# Fitting a nanobody to a putative uridine kinase

Our target was the putative uridine kinase C227.14 from *Schizosaccharomyces pombe*. The site spanned a helix and a neighboring strand and loops, with hydrophobic side chains bordered by charged ones.

The target: MALQVDAPDVSSYDELYNRAVELLKHQQRVLIGLAGGPGSGKSTLCAILAKAWNERFGSEIVKIIPMDGFHYSLEELDRFDNPEKARALRGAEWTFDADLFYSLVRLMKKITDRELYAPSFDHAIGDPVVDDICVEPKNRILIFEGNYLLLNKPPWSDACKLYDIKAYLPVEHSVARARVAHRHLVSGLCATEEEAIERTDRNDMINLTFVEKNMVTPDIVLQQLRLKTVKTSSL

The starting nanobody: QWQLVESGGGLVQAGGSLRLSCTASGFTFSRYYMGWYRQTAGNEREWVAFITWGGKTTYADSVKGRFTISRDNAKNTVYLQMNSLKPEDTAVYYCAAVPYPGDYDYWGQGTPVTVSS

Modelled complex:
Amino acid sequence: MALQVDAPDVSSYDELYNRAVELLKHQQRVLIGLAGGPGSGKSTLCAILAKAWNERFGSEIVKIIPMDGFHYSLEELDRFDNPEKARALRGAEWTFDADLFYSLVRLMKKITDRELYAPSFDHAIGDPVVDDICVEPKNRILIFEGNYLLLNKPPWSDACKLYDIKAYLPVEHSVARARVAHRHLVSGLCATEEEAIERTDRNDMINLTFVEKNMVTPDIVLQQLRLKTVKTSSL
Amino acid sequence: QWQLVESGGGLVQAGGSLRLSCTASGFTFSRYYMGWYRQTAGNEREWVAFITWGGKTTYADSVKGRFTISRDNAKNTVYLQMNSLKPEDTAVYYCAAVPYPGDYDYWGQGTPVTVSS
């Protein structure tokens, strides 16, 4: 008798996979810009896809580069005209170093034959970590993921000209609101559910709406991740 | 205007050393990888070394263990310390900001290095 467990259904993303693999026949590196607003689940999706696709290839062909590493540091935000506002609204588009992000996308597009590095974000310290993500020549599919990757505003829009595939993960506002509020509670950013919801409405939902109203047309619109039941003997 | 000015080249005997410098202006130096390339007549430019924003370094196999790239962000300067030089290292050496500021590649005049046997 086989046990049944739920597992992510990655087959819904075969179109994205197939487009990337086809491009690899003709170029060393494929850049995917994967955008989604706050609460869309883009980071979780990217992690699941990278794992599944790397297992399928038998090597680390996929590397994820989160936009989170391009937050201005807390020290940099403290040098803004209104540091309290900058800290309170961290996550808004203008609290990211978009010029540095665009420089990285240009770098990764142009140079494919040696080790390169990208910053990450350490949630425990609440700040970026310089040179934390190593990108190697074997990483032929780079998935950039973040809120503003498809934003129709320079330099974000200039980076869009460099992605081989522009992908967008939409989310219903009620689902996003619930997810983000829960994350604020679990992370300790907010002490109560009421505080978490208020912060979500004041900051994250505004950022979600901003993305939705100001993005370039994606090449592919992704579905929310679903689970499917599998038998343990097939694992 | 962006400007990259290389210096420190010259004639040296095989086994000798030289230190190249490159001073940058007109862009936010600390936000770019800096690198060294070299070129012999009739050939394409060859990558030599990179240094990241945070100071991590990578080298071409042909120079690894002999050359050291470093940077001084306060002086907007990148260096290439070249030791145990070989005649094969003879080239014009160029520094670069990678990716270049703006929409096009920029190369200075370079600094020539000649290694005699």

All structures and binding outcomes here were computed, and none was measured. Numbering runs sequentially along each chain, without an antibody scheme. Each design was made from the best so far, which we'll call the parent.

## 1. Ser30→Arg + Pro101→Glu

Relative to the starting nanobody, Ser30→Arg + Pro101→Glu seemed to slightly disfavor complex formation in the prediction. Neither original residue had a steady contact. In CDR1, Arg30 gained a salt bridge to target Glu76, while in CDR3, Glu101 found no partner and Pro99 lost its packing against target Ser103. We kept the parent.

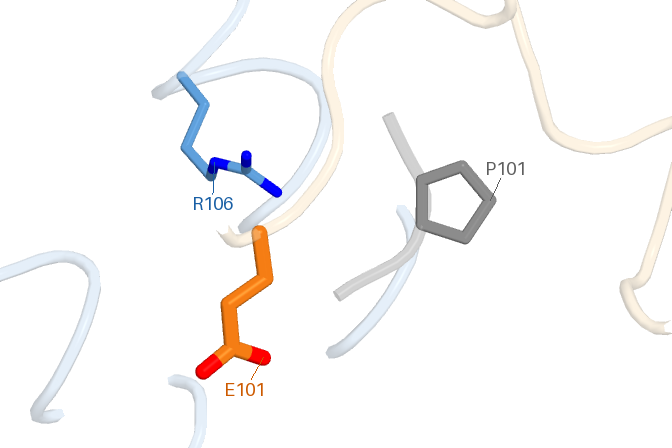
Pro101→Glu near target Arg106, with the old binder overlaid on the new pose, the old side chain gray, the new one orange and the target's residues blue. Here and below, any dashes link polar atoms that lie close in one sampled model; the discussion ignores those that don't recur across predictions.

## 2. Arg31→Val + Thr52→His + Pro99→Tyr

With Arg31→Val + Thr52→His + Pro99→Tyr, predicted engagement faded sharply. In the parent, Arg31 formed salt bridges with target Glu76 and Asp97, Thr52 hydrogen-bonded to target Asp131, and Pro99 lay against the target helix. The variant had no reliable pose, so we could only suspect that disrupting these contacts caused the drop.

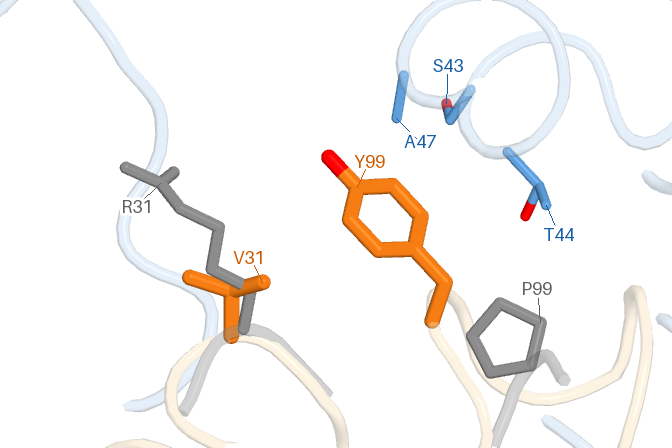
Pro99→Tyr + Arg31→Val with target Ser43, Thr44 and Ala47, the old binder overlaid on the new pose.

## 3. Val98→Ile + Pro101→Glu

Consider Val98→Ile + Pro101→Glu, which tended to worsen modelled binding. In the parent's CDR3, Val98 only grazed target Leu107 and Ile111, and Pro101 had no steady partner. The new complex was too uncertain for its contacts to explain the loss.

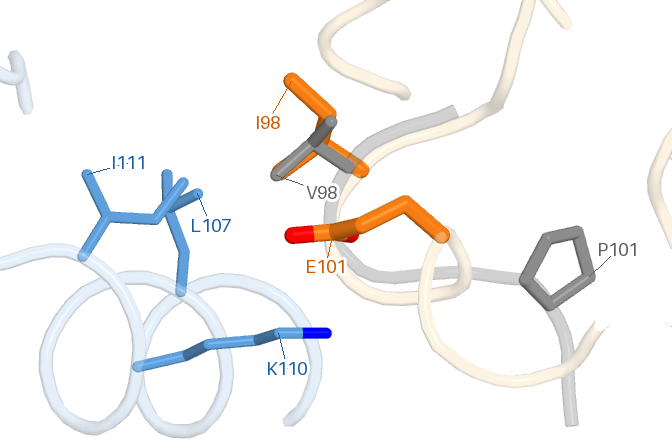
Val98→Ile + Pro101→Glu with target Leu107, Lys110 and Ile111.

## 4. Thr58→Ile + Val98→Phe + Tyr100→Glu

When Thr58→Ile + Val98→Phe + Tyr100→Glu was introduced, predicted binding improved greatly, and this became the parent. In CDR2, Thr58 had merely brushed target Glu115, whereas Ile58 packed against both it and Tyr117. In CDR3, Phe98 settled onto target Ile111. Glu100 kept the backbone hydrogen bond to target Arg106 and added a salt bridge to target Lys110.

Fuller packing and a matched charge plausibly helped, though no single mutation could be credited. Elsewhere, binder Tyr37 gained a hydrogen bond to target Arg114, while binder Arg31 lost its bridge to target Glu76.

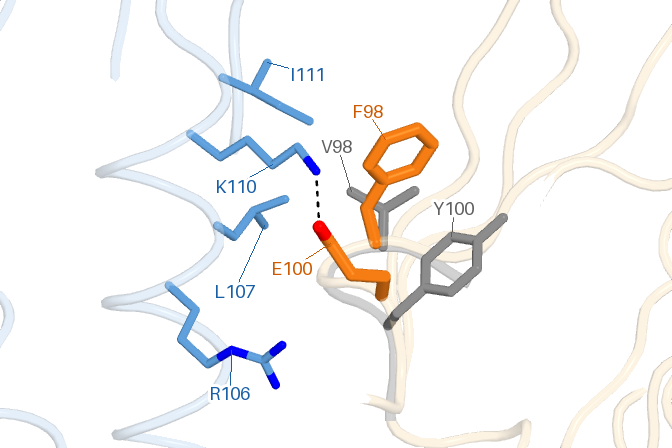
Tyr100→Glu + Val98→Phe with target Arg106, Leu107, Lys110 and Ile111.

## 5. Lys56→Phe + Pro99→Asp

Next came Lys56→Phe + Pro99→Asp. Predicted affinity: much worse. Lys56 in CDR2 had rested against target Tyr117 and Asp131, and Pro99 against target Ser103 and Arg106. No trustworthy pose emerged, but losing a positive charge near an aspartate, or proline's restraint on CDR3, may have hurt.

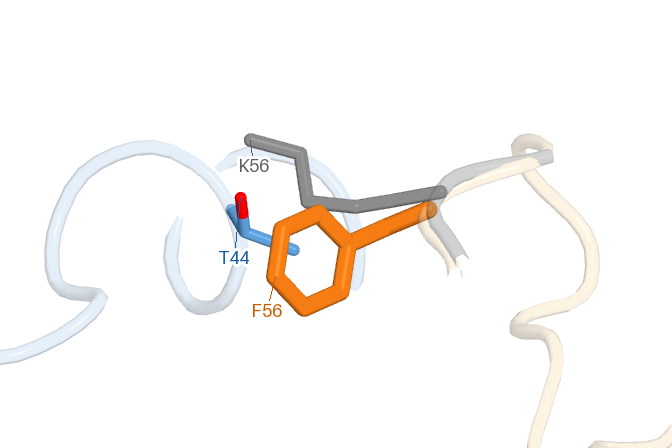
Lys56→Phe with target Thr44, the old binder overlaid on the new pose.

## 6. Phe50→Met + Pro99→Tyr

Compared with the parent, Phe50→Met + Pro99→Tyr appeared to disfavor the modelled complex. In CDR2, Phe50 had covered target Ile111, Arg114 and Leu116, and methionine no longer reached the leucine. Tyr99 traded proline's packing for a backbone hydrogen bond to target Arg106, while neighboring Glu100 lost its own. Either change could have loosened the fit, despite some new contacts elsewhere.

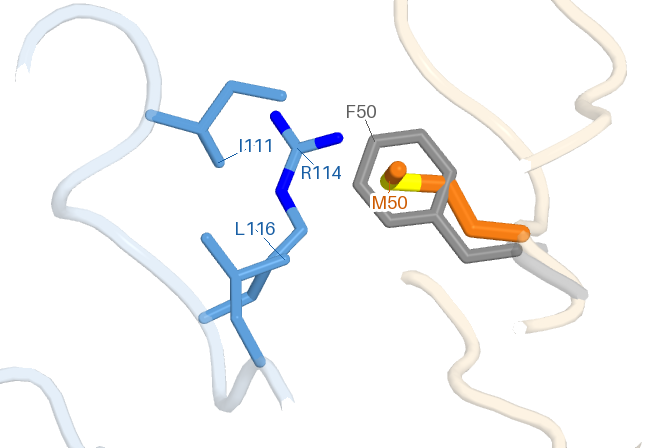
Phe50→Met with target Ile111, Arg114 and Leu116.

## 7. Ser30→Arg + Phe98→Ile

The Ser30→Arg + Phe98→Ile variant's computed engagement intensified, making it the new parent. Where Phe98 had packed only against target Ile111, Ile98 reached Leu107 too, suggesting that a branched aliphatic chain suited this helix face. Binder Pro99 also regained that leucine, although binder Asp105 lost its salt bridge to target Lys110. Arg30 just skimmed target Glu76.

Notice that Arg30 and Ile98 had each appeared in a losing design, both times with Glu101. That companion, or the earlier background, may have masked their value.

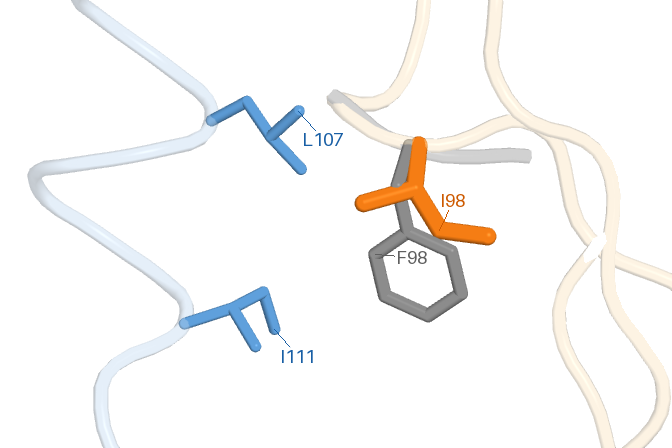
Phe98→Ile with target Leu107 and Ile111.

## 8. Arg30→Ser + Phe50→Trp

Now take Arg30→Ser + Phe50→Trp, which was predicted to worsen binding greatly. Ser30 gave up only a glancing contact, and Trp50 kept phenylalanine's partners. However, binder Thr52, Ile58 and Ile98 lost packing against target Asp131, Tyr117 and Leu107, respectively. Perhaps the larger ring displaced its neighbors, though its effect was not isolated.

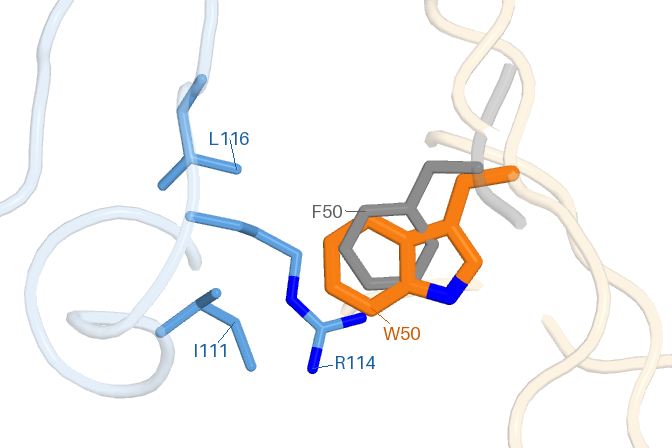
Phe50→Trp with target Ile111, Arg114 and Leu116.

## 9. Thr40→Ala + Trp53→Phe

Once Thr40→Ala + Trp53→Phe went in, expected binding improved, and we carried both forward. Framework position 40 had no steady target contact before or after. In CDR2, Phe53 lay against target Leu100 and Leu104, just as tryptophan had. The smaller ring may have fitted more comfortably, but the contacts did not explain the gain.

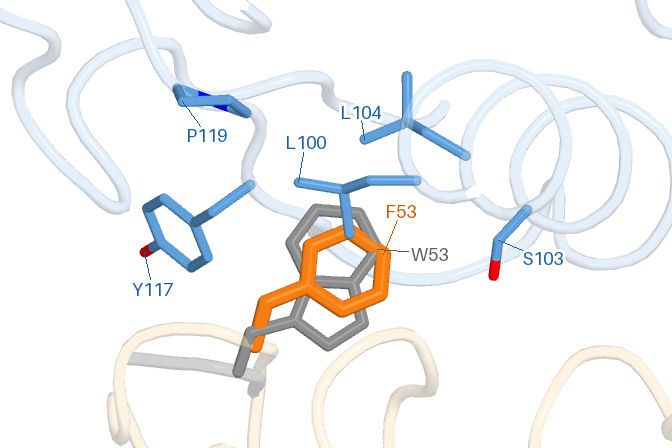
Trp53→Phe with target Leu100, Ser103, Leu104, Tyr117 and Pro119.

## 10. Ala40→Thr + Phe53→Trp + Ala97→Thr

Then we had Ala40→Thr + Phe53→Trp + Ala97→Thr. Computed affinity: far lower. Trp53 kept both target leucines and added Pro119, but binder Arg30 and Arg31 lost the salt bridges they had by now formed with target Asp97 and Asp99. This design undid the previous step, and Thr97 in CDR3, which made no steady contact, may have added an indirect cost.

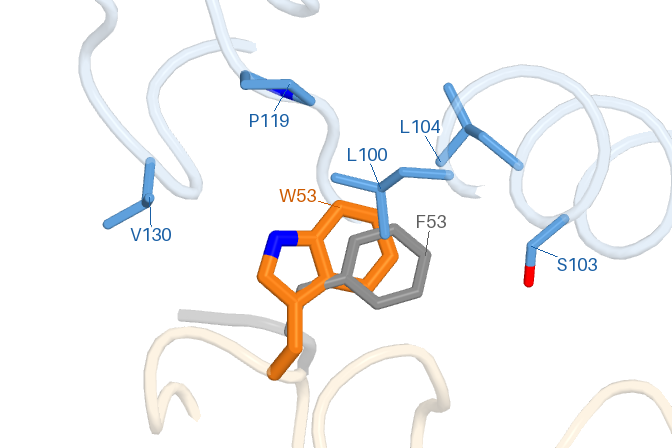
Phe53→Trp with target Leu100, Ser103, Leu104, Pro119 and Val130.

## 11. Ala40→Thr + Phe53→Leu + Asp103→Tyr

Against the parent, Ala40→Thr + Phe53→Leu + Asp103→Tyr was predicted to disfavor complex formation. Leu53 held target Leu104 but let go of Leu100, and binder Arg30 lost its salt bridge. In CDR3, Tyr103 made only faint new contact with target Tyr102 and Asp158. Leucine may have been too small to replace the ring.

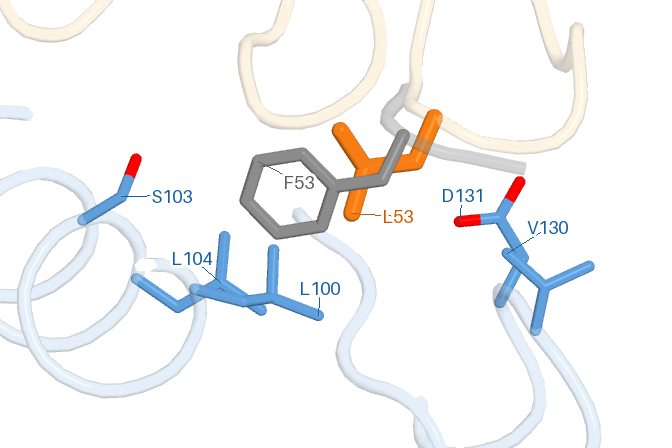
Phe53→Leu with target Leu100, Ser103, Leu104, Val130 and Asp131.

## 12. Ala40→Thr + Pro101→Tyr + Tyr106→His

For Ala40→Thr + Pro101→Tyr + Tyr106→His, modelled engagement faded. Pro101 had lightly touched target Arg106, and none of the new residues made steady contact. Binder Tyr32 gained a hydrogen bond to that arginine, but Ile98, Pro99 and Glu100 each lost a contact with the target helix, suggesting that CDR3 had shifted.

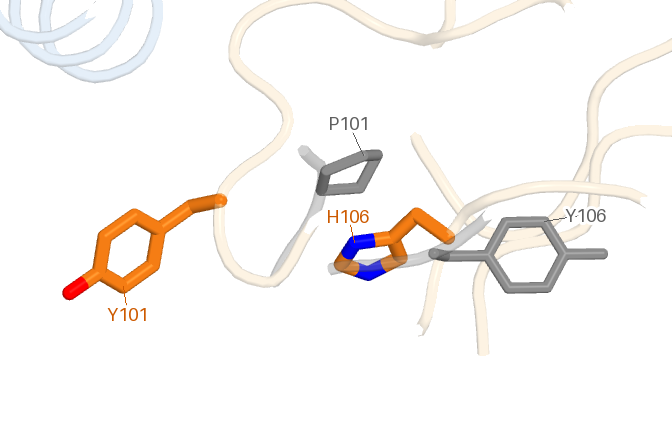
Pro101→Tyr + Tyr106→His, the old binder overlaid on the new pose, with no target residue near enough to draw.

## 13. Gly35→Ser + Ala40→Thr + Phe53→Leu

Look at Gly35→Ser + Ala40→Thr + Phe53→Leu, which tended to weaken predicted binding. Binder positions 35, in CDR1, and 40 had no steady target contact either way. Leu53 again lost target Leu100, Arg30 lost its bridge, and Phe50 slipped off target Ile111. A backbone hydrogen bond gained between binder Gly54 and target Asp131 apparently did not compensate.

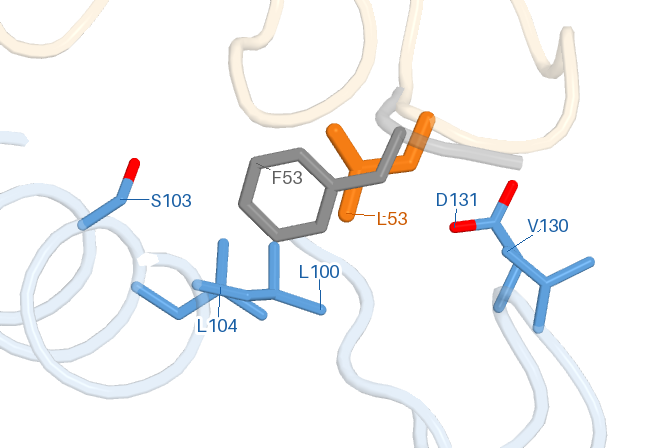
Phe53→Leu among target Leu100, Ser103, Leu104, Val130 and Asp131.

## 14. Tyr33→Trp + Ala40→Thr + Phe53→Leu

When Tyr33→Trp + Ala40→Thr + Phe53→Leu was introduced, computed binding weakened. In CDR1, Trp33 kept tyrosine's packing against target Leu107 and Leu116, but swapped a hydrogen bond to the backbone of target Tyr117 for packing alone. This time Leu53 held target Leu100 and lost Leu104, and both CDR1 arginines lost a salt bridge. Every Leu53 design also carried Thr40, so their effects could not be separated.

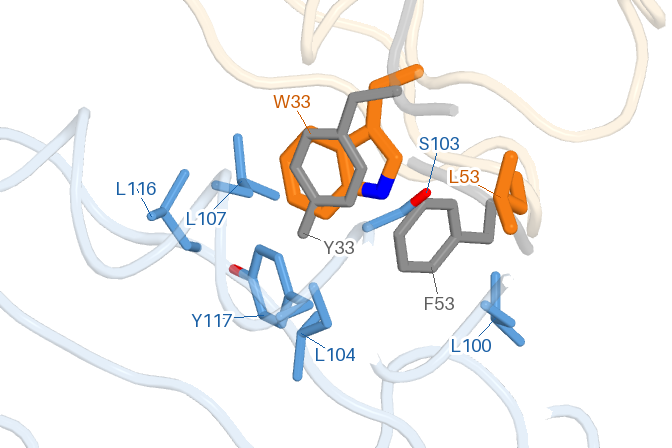
Tyr33→Trp + Phe53→Leu with target Leu100, Leu104, Leu107, Leu116 and Tyr117.

## What this target wants from a binder

Design 9 was the best overall, with far better predicted binding than the start. It carried Ser30→Arg + Thr40→Ala + Trp53→Phe + Thr58→Ile + Val98→Ile + Tyr100→Glu.

Its sequence: QWQLVESGGGLVQAGGSLRLSCTASGFTFRRYYMGWYRQAAGNEREWVAFITFGGKTIYADSVKGRFTISRDNAKNTVYLQMNSLKPEDTAVYYCAAIPEPGDYDYWGQGTPVTVSS

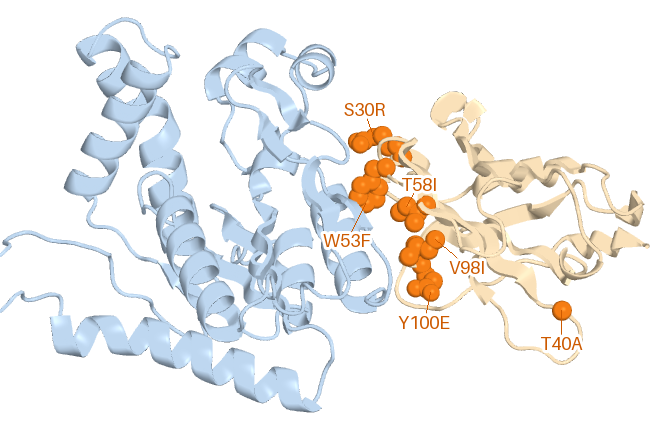
The final complex, with the target pale blue, the binder pale orange and side chains that differ from the start as orange spheres.

The predictions favored hydrophobic side chains of fitting size: Phe53 across target Leu100 and Leu104, Ile98 across target Leu107 and Ile111, Phe50 over target Ile111 and Leu116, and Ile58 against target Tyr117. Binder Tyr33, Thr52, Lys56 and Pro99 stayed throughout, supplying packing and hydrogen bonds.

At the edges, they favored complementary charges: binder Arg30 and Arg31 facing target Asp97 and Asp99, and binder Glu100 facing target Lys110.

They disfavored designs that replaced binder Pro99 or Pro101, put methionine or tryptophan at position 50, or paired Thr40 with leucine or tryptophan at 53. Because mutations always came in groups, these preferences remained inferences about individual positions.